# Tuning a nanobody against Veillonella TdcF

The target was the reactive intermediate deaminase TdcF from Veillonella.

Target sequence: MNLKKSVIPHYSSFLRVKGGETIYISGQLPIDTETKKPVSKETKDQVRLALKKMEDIIKTQGGDRYHIVKTVAYTDDISNWEDINEVYNEFFGEHKPTRTIVAVKEIHFGVKVEIEGIAVI

Starting nanobody, numbered sequentially along the chain: QVQLVESGGGLVQPGGSLRLSCAASGSISGLLAVGWYRQAPGEQRESVASMTRSGKIEYADSVKGRFTISRDNAKNTVALQMNSLKPEDTAVYYCHAVLMEDNEITPYWGQGTQVTVSS

Modelled complex:
Amino acid sequence: MNLKKSVIPHYSSFLRVKGGETIYISGQLPIDTETKKPVSKETKDQVRLALKKMEDIIKTQGGDRYHIVKTVAYTDDISNWEDINEVYNEFFGEHKPTRTIVAVKEIHFGVKVEIEGIAVI
Amino acid sequence: QVQLVESGGGLVQPGGSLRLSCAASGSISGLLAVGWYRQAPGEQRESVASMTRSGKIEYADSVKGRFTISRDNAKNTVALQMNSLKPEDTAVYYCHAVLMEDNEITPYWGQGTQVTVSS
Repeated sequence: MNLKKSVIPHYSSFLRVKGGETIYISGQLPIDTETKKPVSKETKDQVRLALKKMEDIIKTQGGDRYHIVKTVAYTDDISNWEDINEVYNEFFGEHKPTRTIVAVKEIHFGVKVEIEGIAVI
Repeated sequence: QVQLVESGGGLVQPGGSLRLSCAASGSISGLLAVGWYRQAPGEQRESVASMTRSGKIEYADSVKGRFTISRDNAKNTVALQMNSLKPEDTAVYYCHAVLMEDNEITPYWGQGTQVTVSS
């Protein structure tokens, strides 16, 4: 069986962090700040924006995506798992934050994904 | 453990160039990313340029086309070529590396080098 890279889970089972300042990041919704609407109907575009927004917050604090150590992705349908995982691979590359992906009944604005996280700088 | 030491800062006129260098002592196995941050007085530290272990590069919008990051793995150094410098580039520049080894993630920061662009 040949597995595509996108089906290999992109996370660490744990991360140990020594020291640093901990930053708790509220769930990021894939809502375009100018239009006030979902960026796209496509799951991958929604994940990209949610992660970009998370990184934008961390950048105001002097960090970047490599400081993210934990994320939780809430999705409206667990069938989105592979798309979420693929964008994690794209976004984080060699970095593998700890991760939970879980389906929920619904997400505000009817979006497909919301992502919260923890960074340490 | 790793230590990062920057060099190459200084005073330059607008439009000038500087080349910063960062030497790492110790093993950089497990490197996730390396790069440069800067901080002007009274401001938050901001990312300037970064490079992943595989060589993916990102720049802050404010420096694209003017700054170039490069790495010499044989010498464990990373450099930042800064061209067309502006007064707004005045800051302390920090070398930064994030390593991941044995499920331990460790950020390392240099002590910084001052870049002053005087008009």

Every structure and outcome here came from a computer model of the interface, and none was measured in a lab.

## Round 1: N103G

N103, in the nanobody's CDR3, rested against target F14, hydrogen-bonded to its backbone, and paired backbone to backbone with target R16. Replacing it with glycine made the nanobody far less likely to bind, by the model.

The complex could no longer be placed with confidence. Glycine has no side chain and loosens a loop, so the substitution may have removed an anchor the starting design depended on.

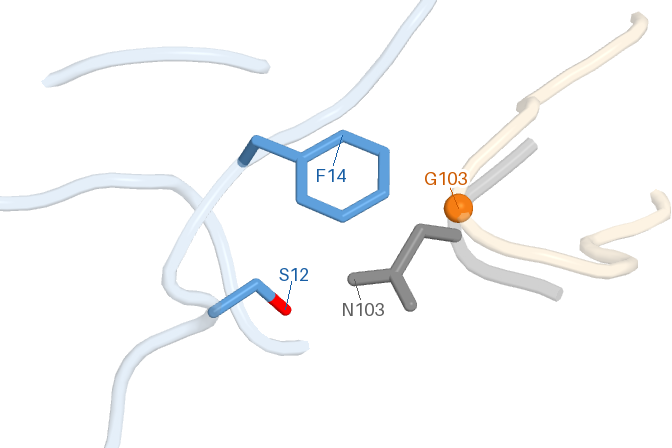
N103G near target S12 and F14, with the old side chain in gray, the new residue in orange and the target in blue. These views use one predicted model apiece and draw its polar contacts as dashes; a bond that most other predictions lack is treated as absent in the text.

## Round 2: D102K + N103G

This round combined the same glycine with a charge reversal at CDR3's D102, which only grazed target R16. The pair was predicted to impair binding severely.

Again no reliable arrangement emerged. A lysine near an arginine could be repulsive, but N103G had already done similar damage alone, so D102K could not be blamed.

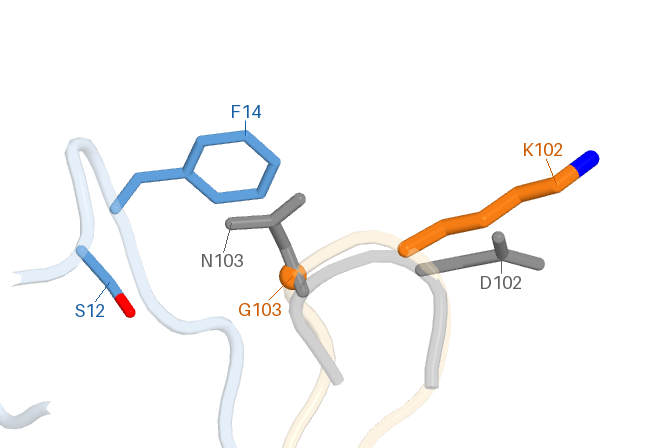
D102K + N103G, with target S12 and F14.

## Round 3: N103D

Aspartate kept the shape of the nanobody's N103, the contact with target F14 and R16, while adding a negative charge. Predicted binding diminished sharply, and the starting design remained the parent sequence.

The model was unsure where the nanobody sat. Like glycine, aspartate lacks a side-chain hydrogen-bond donor, which may be what the F14 backbone needed.

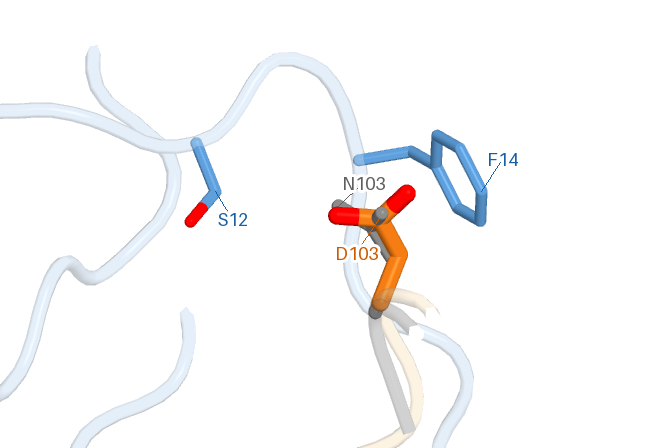
N103D, with target S12 and F14.

## Round 4: N103G + P107Y

Here the removal of N103's side chain from target F14 came with a second CDR3 substitution at P107, which just brushed target H67. Together they were predicted to boost binding greatly, and both entered the parent sequence.

G103 kept the backbone pairing with target R16. Y107 laid its ring against target H67 and V120 and hydrogen-bonded to the backbone of target Y66. Only the tyrosine separated this design from round 1, so it probably supplied an anchor that made the F14 contact dispensable. Whether the glycine helped was unknown, since P107Y was never tried alone.

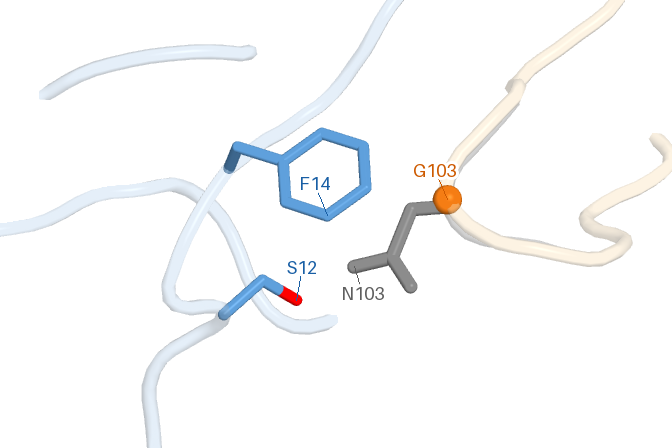
The N103G substitution, with target S12 and F14.

## Round 5: Y107I

Isoleucine replaced the CDR3 tyrosine that touched target H67, V120 and the Y66 backbone. The model predicted a strongly destabilized complex.

I107 made nonpolar contact with target V120 and I121, but the H67 contact and the hydrogen bond were gone. Nearby, the nanobody's I105 shifted from target V17 to L15, and framework R45 lost its bond to the target's G62 backbone. Hydrophobicity alone seemed insufficient at position 107.

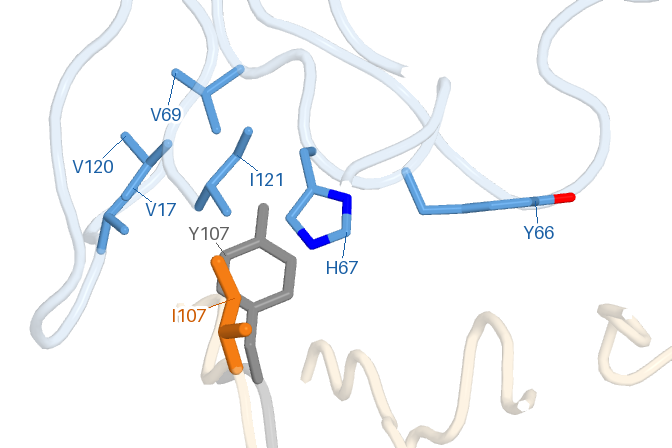
Y107I among target V17, Y66, H67, V69, V120 and I121.

## Round 6: L32W + Y107W

Tryptophan went in at both CDR1's L32, which lay against target E94 and H95, and CDR3's Y107, beside target Y66, H67 and V120. By the model, this nanobody was much less likely to bind.

The prediction gave no dependable structure to inspect. Either bulky ring might have crowded its site, and their effects could not be separated.

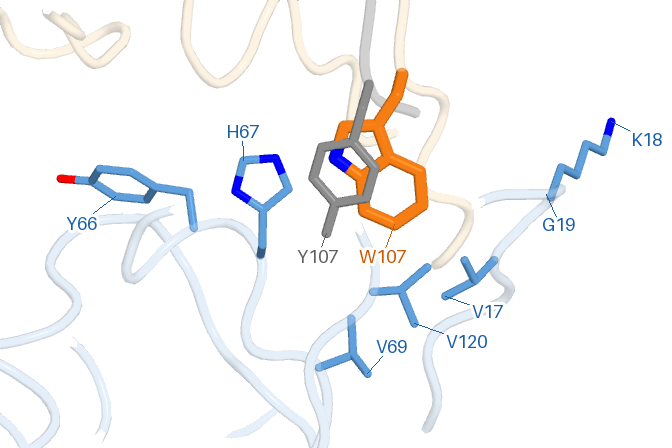
The Y107W substitution among target V17, K18, G19, Y66, H67, V69 and V120.

## Round 7: L32I

The CDR1 leucine against target E94 and H95 became its isomer, isoleucine. This was predicted to improve binding, and I32 joined the parent sequence.

I32 touched the same residues, but contacts moved elsewhere. Framework Y37 gained a hydrogen bond to the target's D64 backbone, framework Q44 met target G62, and CDR2's T52 met target Y66. Meanwhile, the nanobody's R53 lost its salt bridge to target E94, and its M100 left target L15. Branching closer to the backbone may have let the whole nanobody settle a little differently.

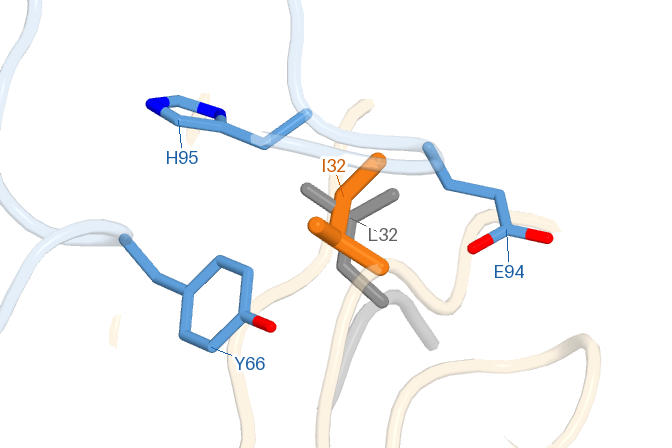
L32I beside target Y66, E94 and H95.

## Round 8: R53F + E58D

In CDR2, R53 leaned on target E94, while E58 lay along target R65 and formed a salt bridge with it. Changing them to phenylalanine and aspartate left predicted binding about the same, and neither was carried forward.

F53 still rested on E94, whereas the shorter D58 barely reached target R65 and Y66. Unless the two effects cancelled, neither the charge at 53 nor the salt bridge at 58 was essential.

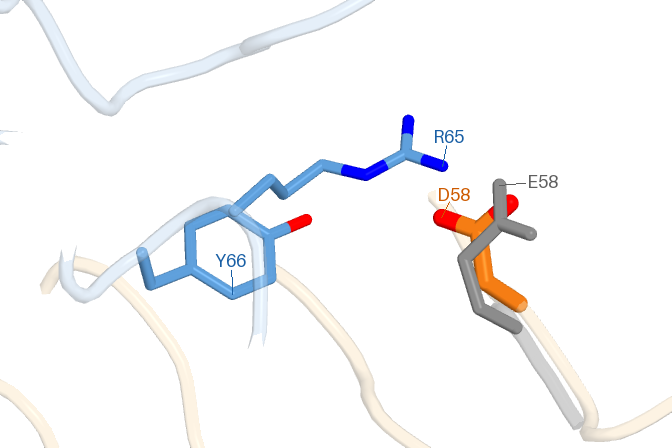
The E58D substitution, with target R65 and Y66.

## Round 9: T52I

CDR2's T52 touched target Y66 and hydrogen-bonded to target E94. Isoleucine, similarly branched but larger and without a hydroxyl, was predicted to impair binding badly.

I52 kept the Y66 contact but could not bond to E94. The nanobody's R53 regained its salt bridge there, yet framework Y37 lost the target's D64 backbone and Q44 left target Q61 and G62. A small polar side chain probably suited this spot between a ring and a carboxylate.

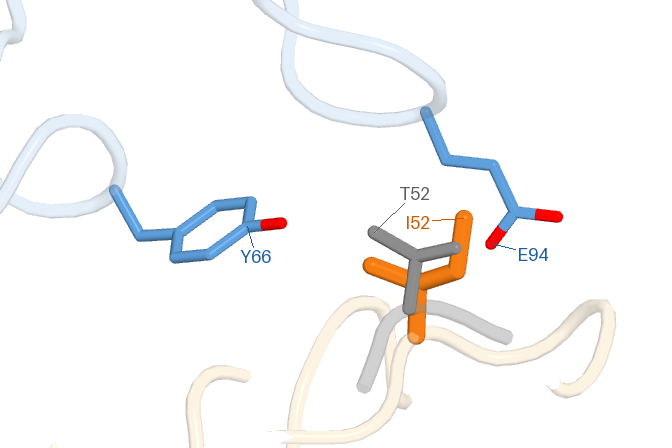
T52I with target Y66 and E94.

## Round 10: S54R

S54 in CDR2 hydrogen-bonded to target E94 through both backbone and side chain. With arginine there, the nanobody was less likely to bind, by the model.

R54 kept the backbone bond, lay against E94 and formed a salt bridge with it, so the contacts did not readily explain the decline. Perhaps serine's short hydrogen bond was worth more than a charge pair that required holding a long, flexible side chain still.

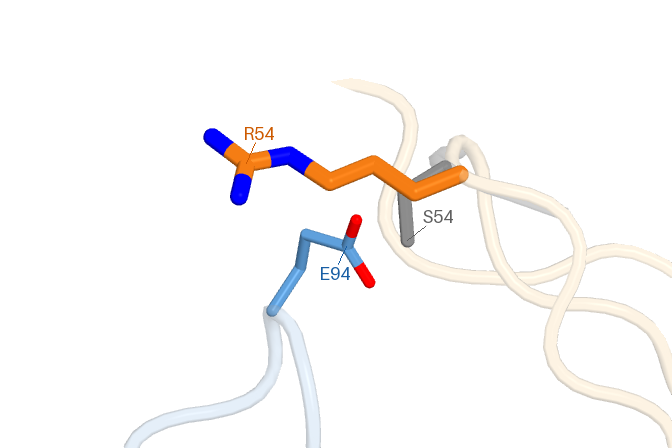
S54R with target E94.

## Round 11: R53Y + S54R

Both of these CDR2 positions faced target E94, R53 resting on it and S54 hydrogen-bonding to it. The double substitution was predicted to diminish binding.

R54 made the same contacts as in round 10, Y53 hardly reached E94, and framework Q44 lost target G62. The result resembled S54R alone, so the tyrosine offered no evident rescue.

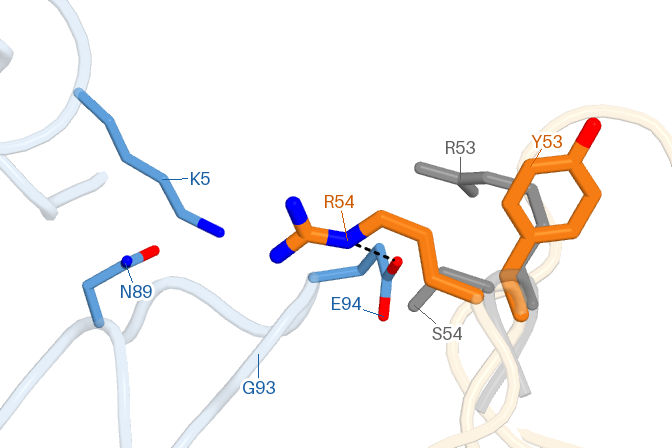
R53Y + S54R, with target K5, N89, G93 and E94.

## Round 12: I32V

Valine trimmed one carbon from the CDR1 isoleucine that sat against target E94 and H95. The complex was predicted to be less stable.

V32 kept both contacts and added target Y66, while the nanobody's M100 returned to target L15, so no lost contact accounted for the result. With leucine and valine both trailing isoleucine, the site seemed to prefer its particular combination of size and branching.

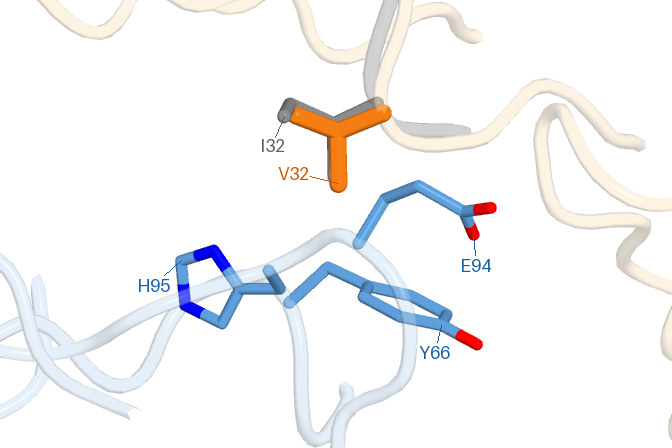
I32V beside target Y66, E94 and H95.

## Round 13: I32L + Y107F

This round restored leucine in CDR1, beside target E94 and H95, and removed the hydroxyl from CDR3's Y107, which touched target H67 and bonded to the Y66 backbone. The model predicted a steep fall in binding.

L32 contacted target Y66 and E94 but not H95. F107 lay against target H67 and V120 without the hydrogen bond, and the framework contacts gained in round 7 disappeared. Leucine had already been the less favored option, but the size of the drop suggested that the hydroxyl mattered too.

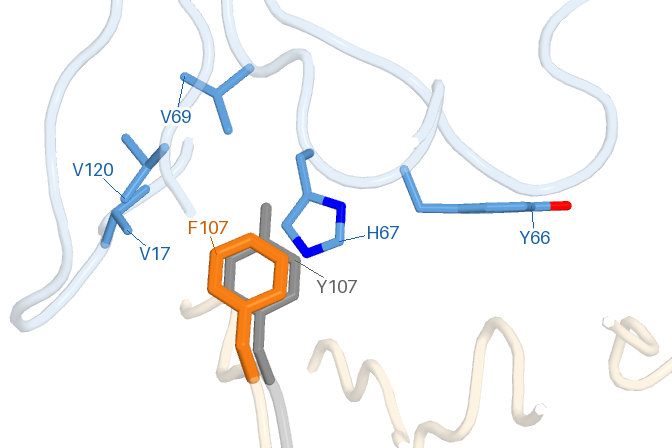
The Y107F substitution among target V17, Y66, H67, V69 and V120.

## Round 14: T52P + Y107M

Proline replaced CDR2's T52, which touched target Y66 and bonded to E94. Methionine replaced CDR3's Y107, which touched target H67 and bonded to the Y66 backbone. The pair was predicted to destabilize the complex greatly.

P52 stayed against Y66, and M107 reached target H67 and V120, but both hydrogen bonds vanished. The framework also lost its contacts with target Q61, G62 and the D64 backbone. Either substitution could have been responsible, as each removed a bonding hydroxyl.

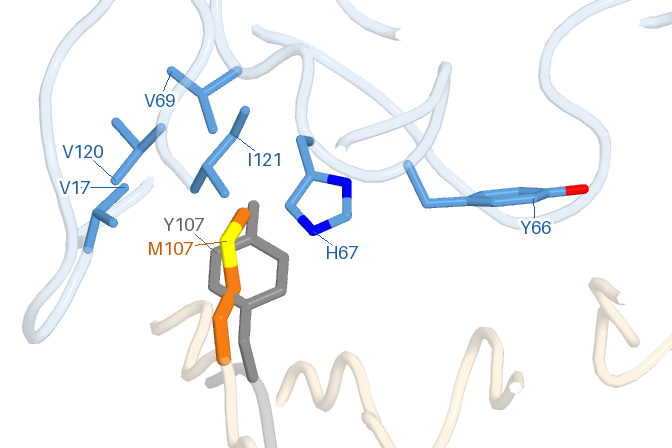
The Y107M substitution among target V17, Y66, H67, V69, V120 and I121.

## Round 15: Y107N

Asparagine put a short polar side chain in place of the CDR3 tyrosine spanning target H67 and the Y66 backbone. Binding became far less likely, by the model.

No trustworthy placement was found. Asparagine can donate a hydrogen bond, but it presumably lacked the reach and flat surface of tyrosine.

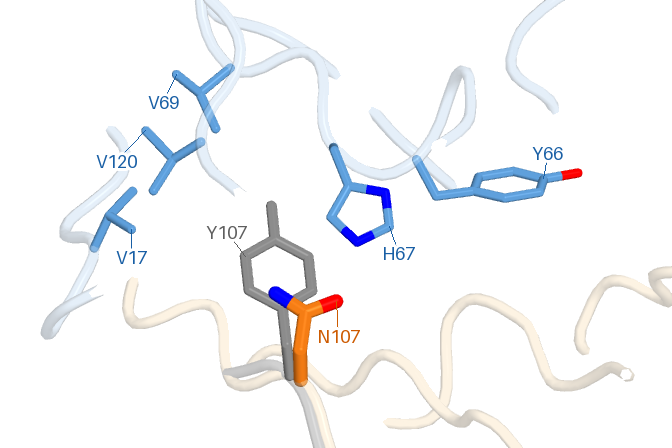
Y107N among target V17, Y66, H67, V69 and V120.

## Round 16: S50N

CDR2's S50 made only glancing contact with target D64 and Y66. Enlarging it to asparagine was predicted to impair binding heavily, so the parent sequence stood.

N50 hydrogen-bonded to D64 and pressed against Y66. However, framework Y37 lost its bond to the D64 backbone, and Q44 left target G62. The extra bulk may have gained local contacts by nudging the framework out of position.

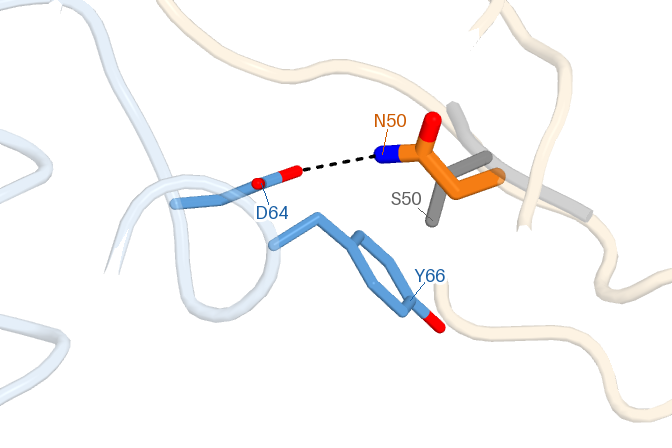
S50N with target D64 and Y66.

## The final design

The best design came from round 7 and carried L32I + N103G + P107Y. It was far more likely to bind than the starting nanobody, by the model, although confidence in its interface was only moderate.

Final sequence: QVQLVESGGGLVQPGGSLRLSCAASGSISGLIAVGWYRQAPGEQRESVASMTRSGKIEYADSVKGRFTISRDNAKNTVALQMNSLKPEDTAVYYCHAVLMEDGEITYYWGQGTQVTVSS

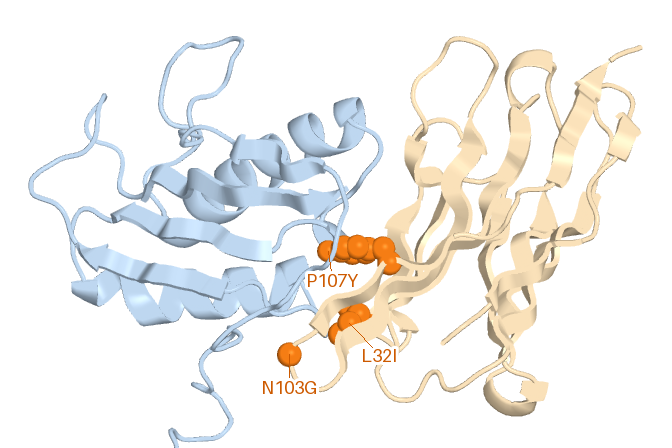
The final complex, with the target in pale blue, the nanobody in pale orange and the substituted side chains as orange spheres.

## What this target wants

The predictions favored tyrosine at nanobody position 107, with its ring against target H67 and its hydroxyl bonded to the Y66 backbone. Every design that replaced it fared far worse, though some carried a second substitution. CDR3 also paired its backbone with target R16 through G103 and I105, and glycine at 103 was tolerated only alongside Y107.

Around target E94, the model preferred isoleucine at nanobody position 32 and small hydroxyl side chains, threonine at 52 and serine at 54. It also preferred serine to the larger asparagine at 50. Positions 53 and 58 looked more forgiving.

The predictions argued against removing the hydroxyls at 52, 54 and 107, and against disturbing framework Y37 and Q44, whose contacts along target Q61 to D64 weakened in several of the poorest designs. A new salt bridge or hydrogen bond was no guarantee of better predicted binding.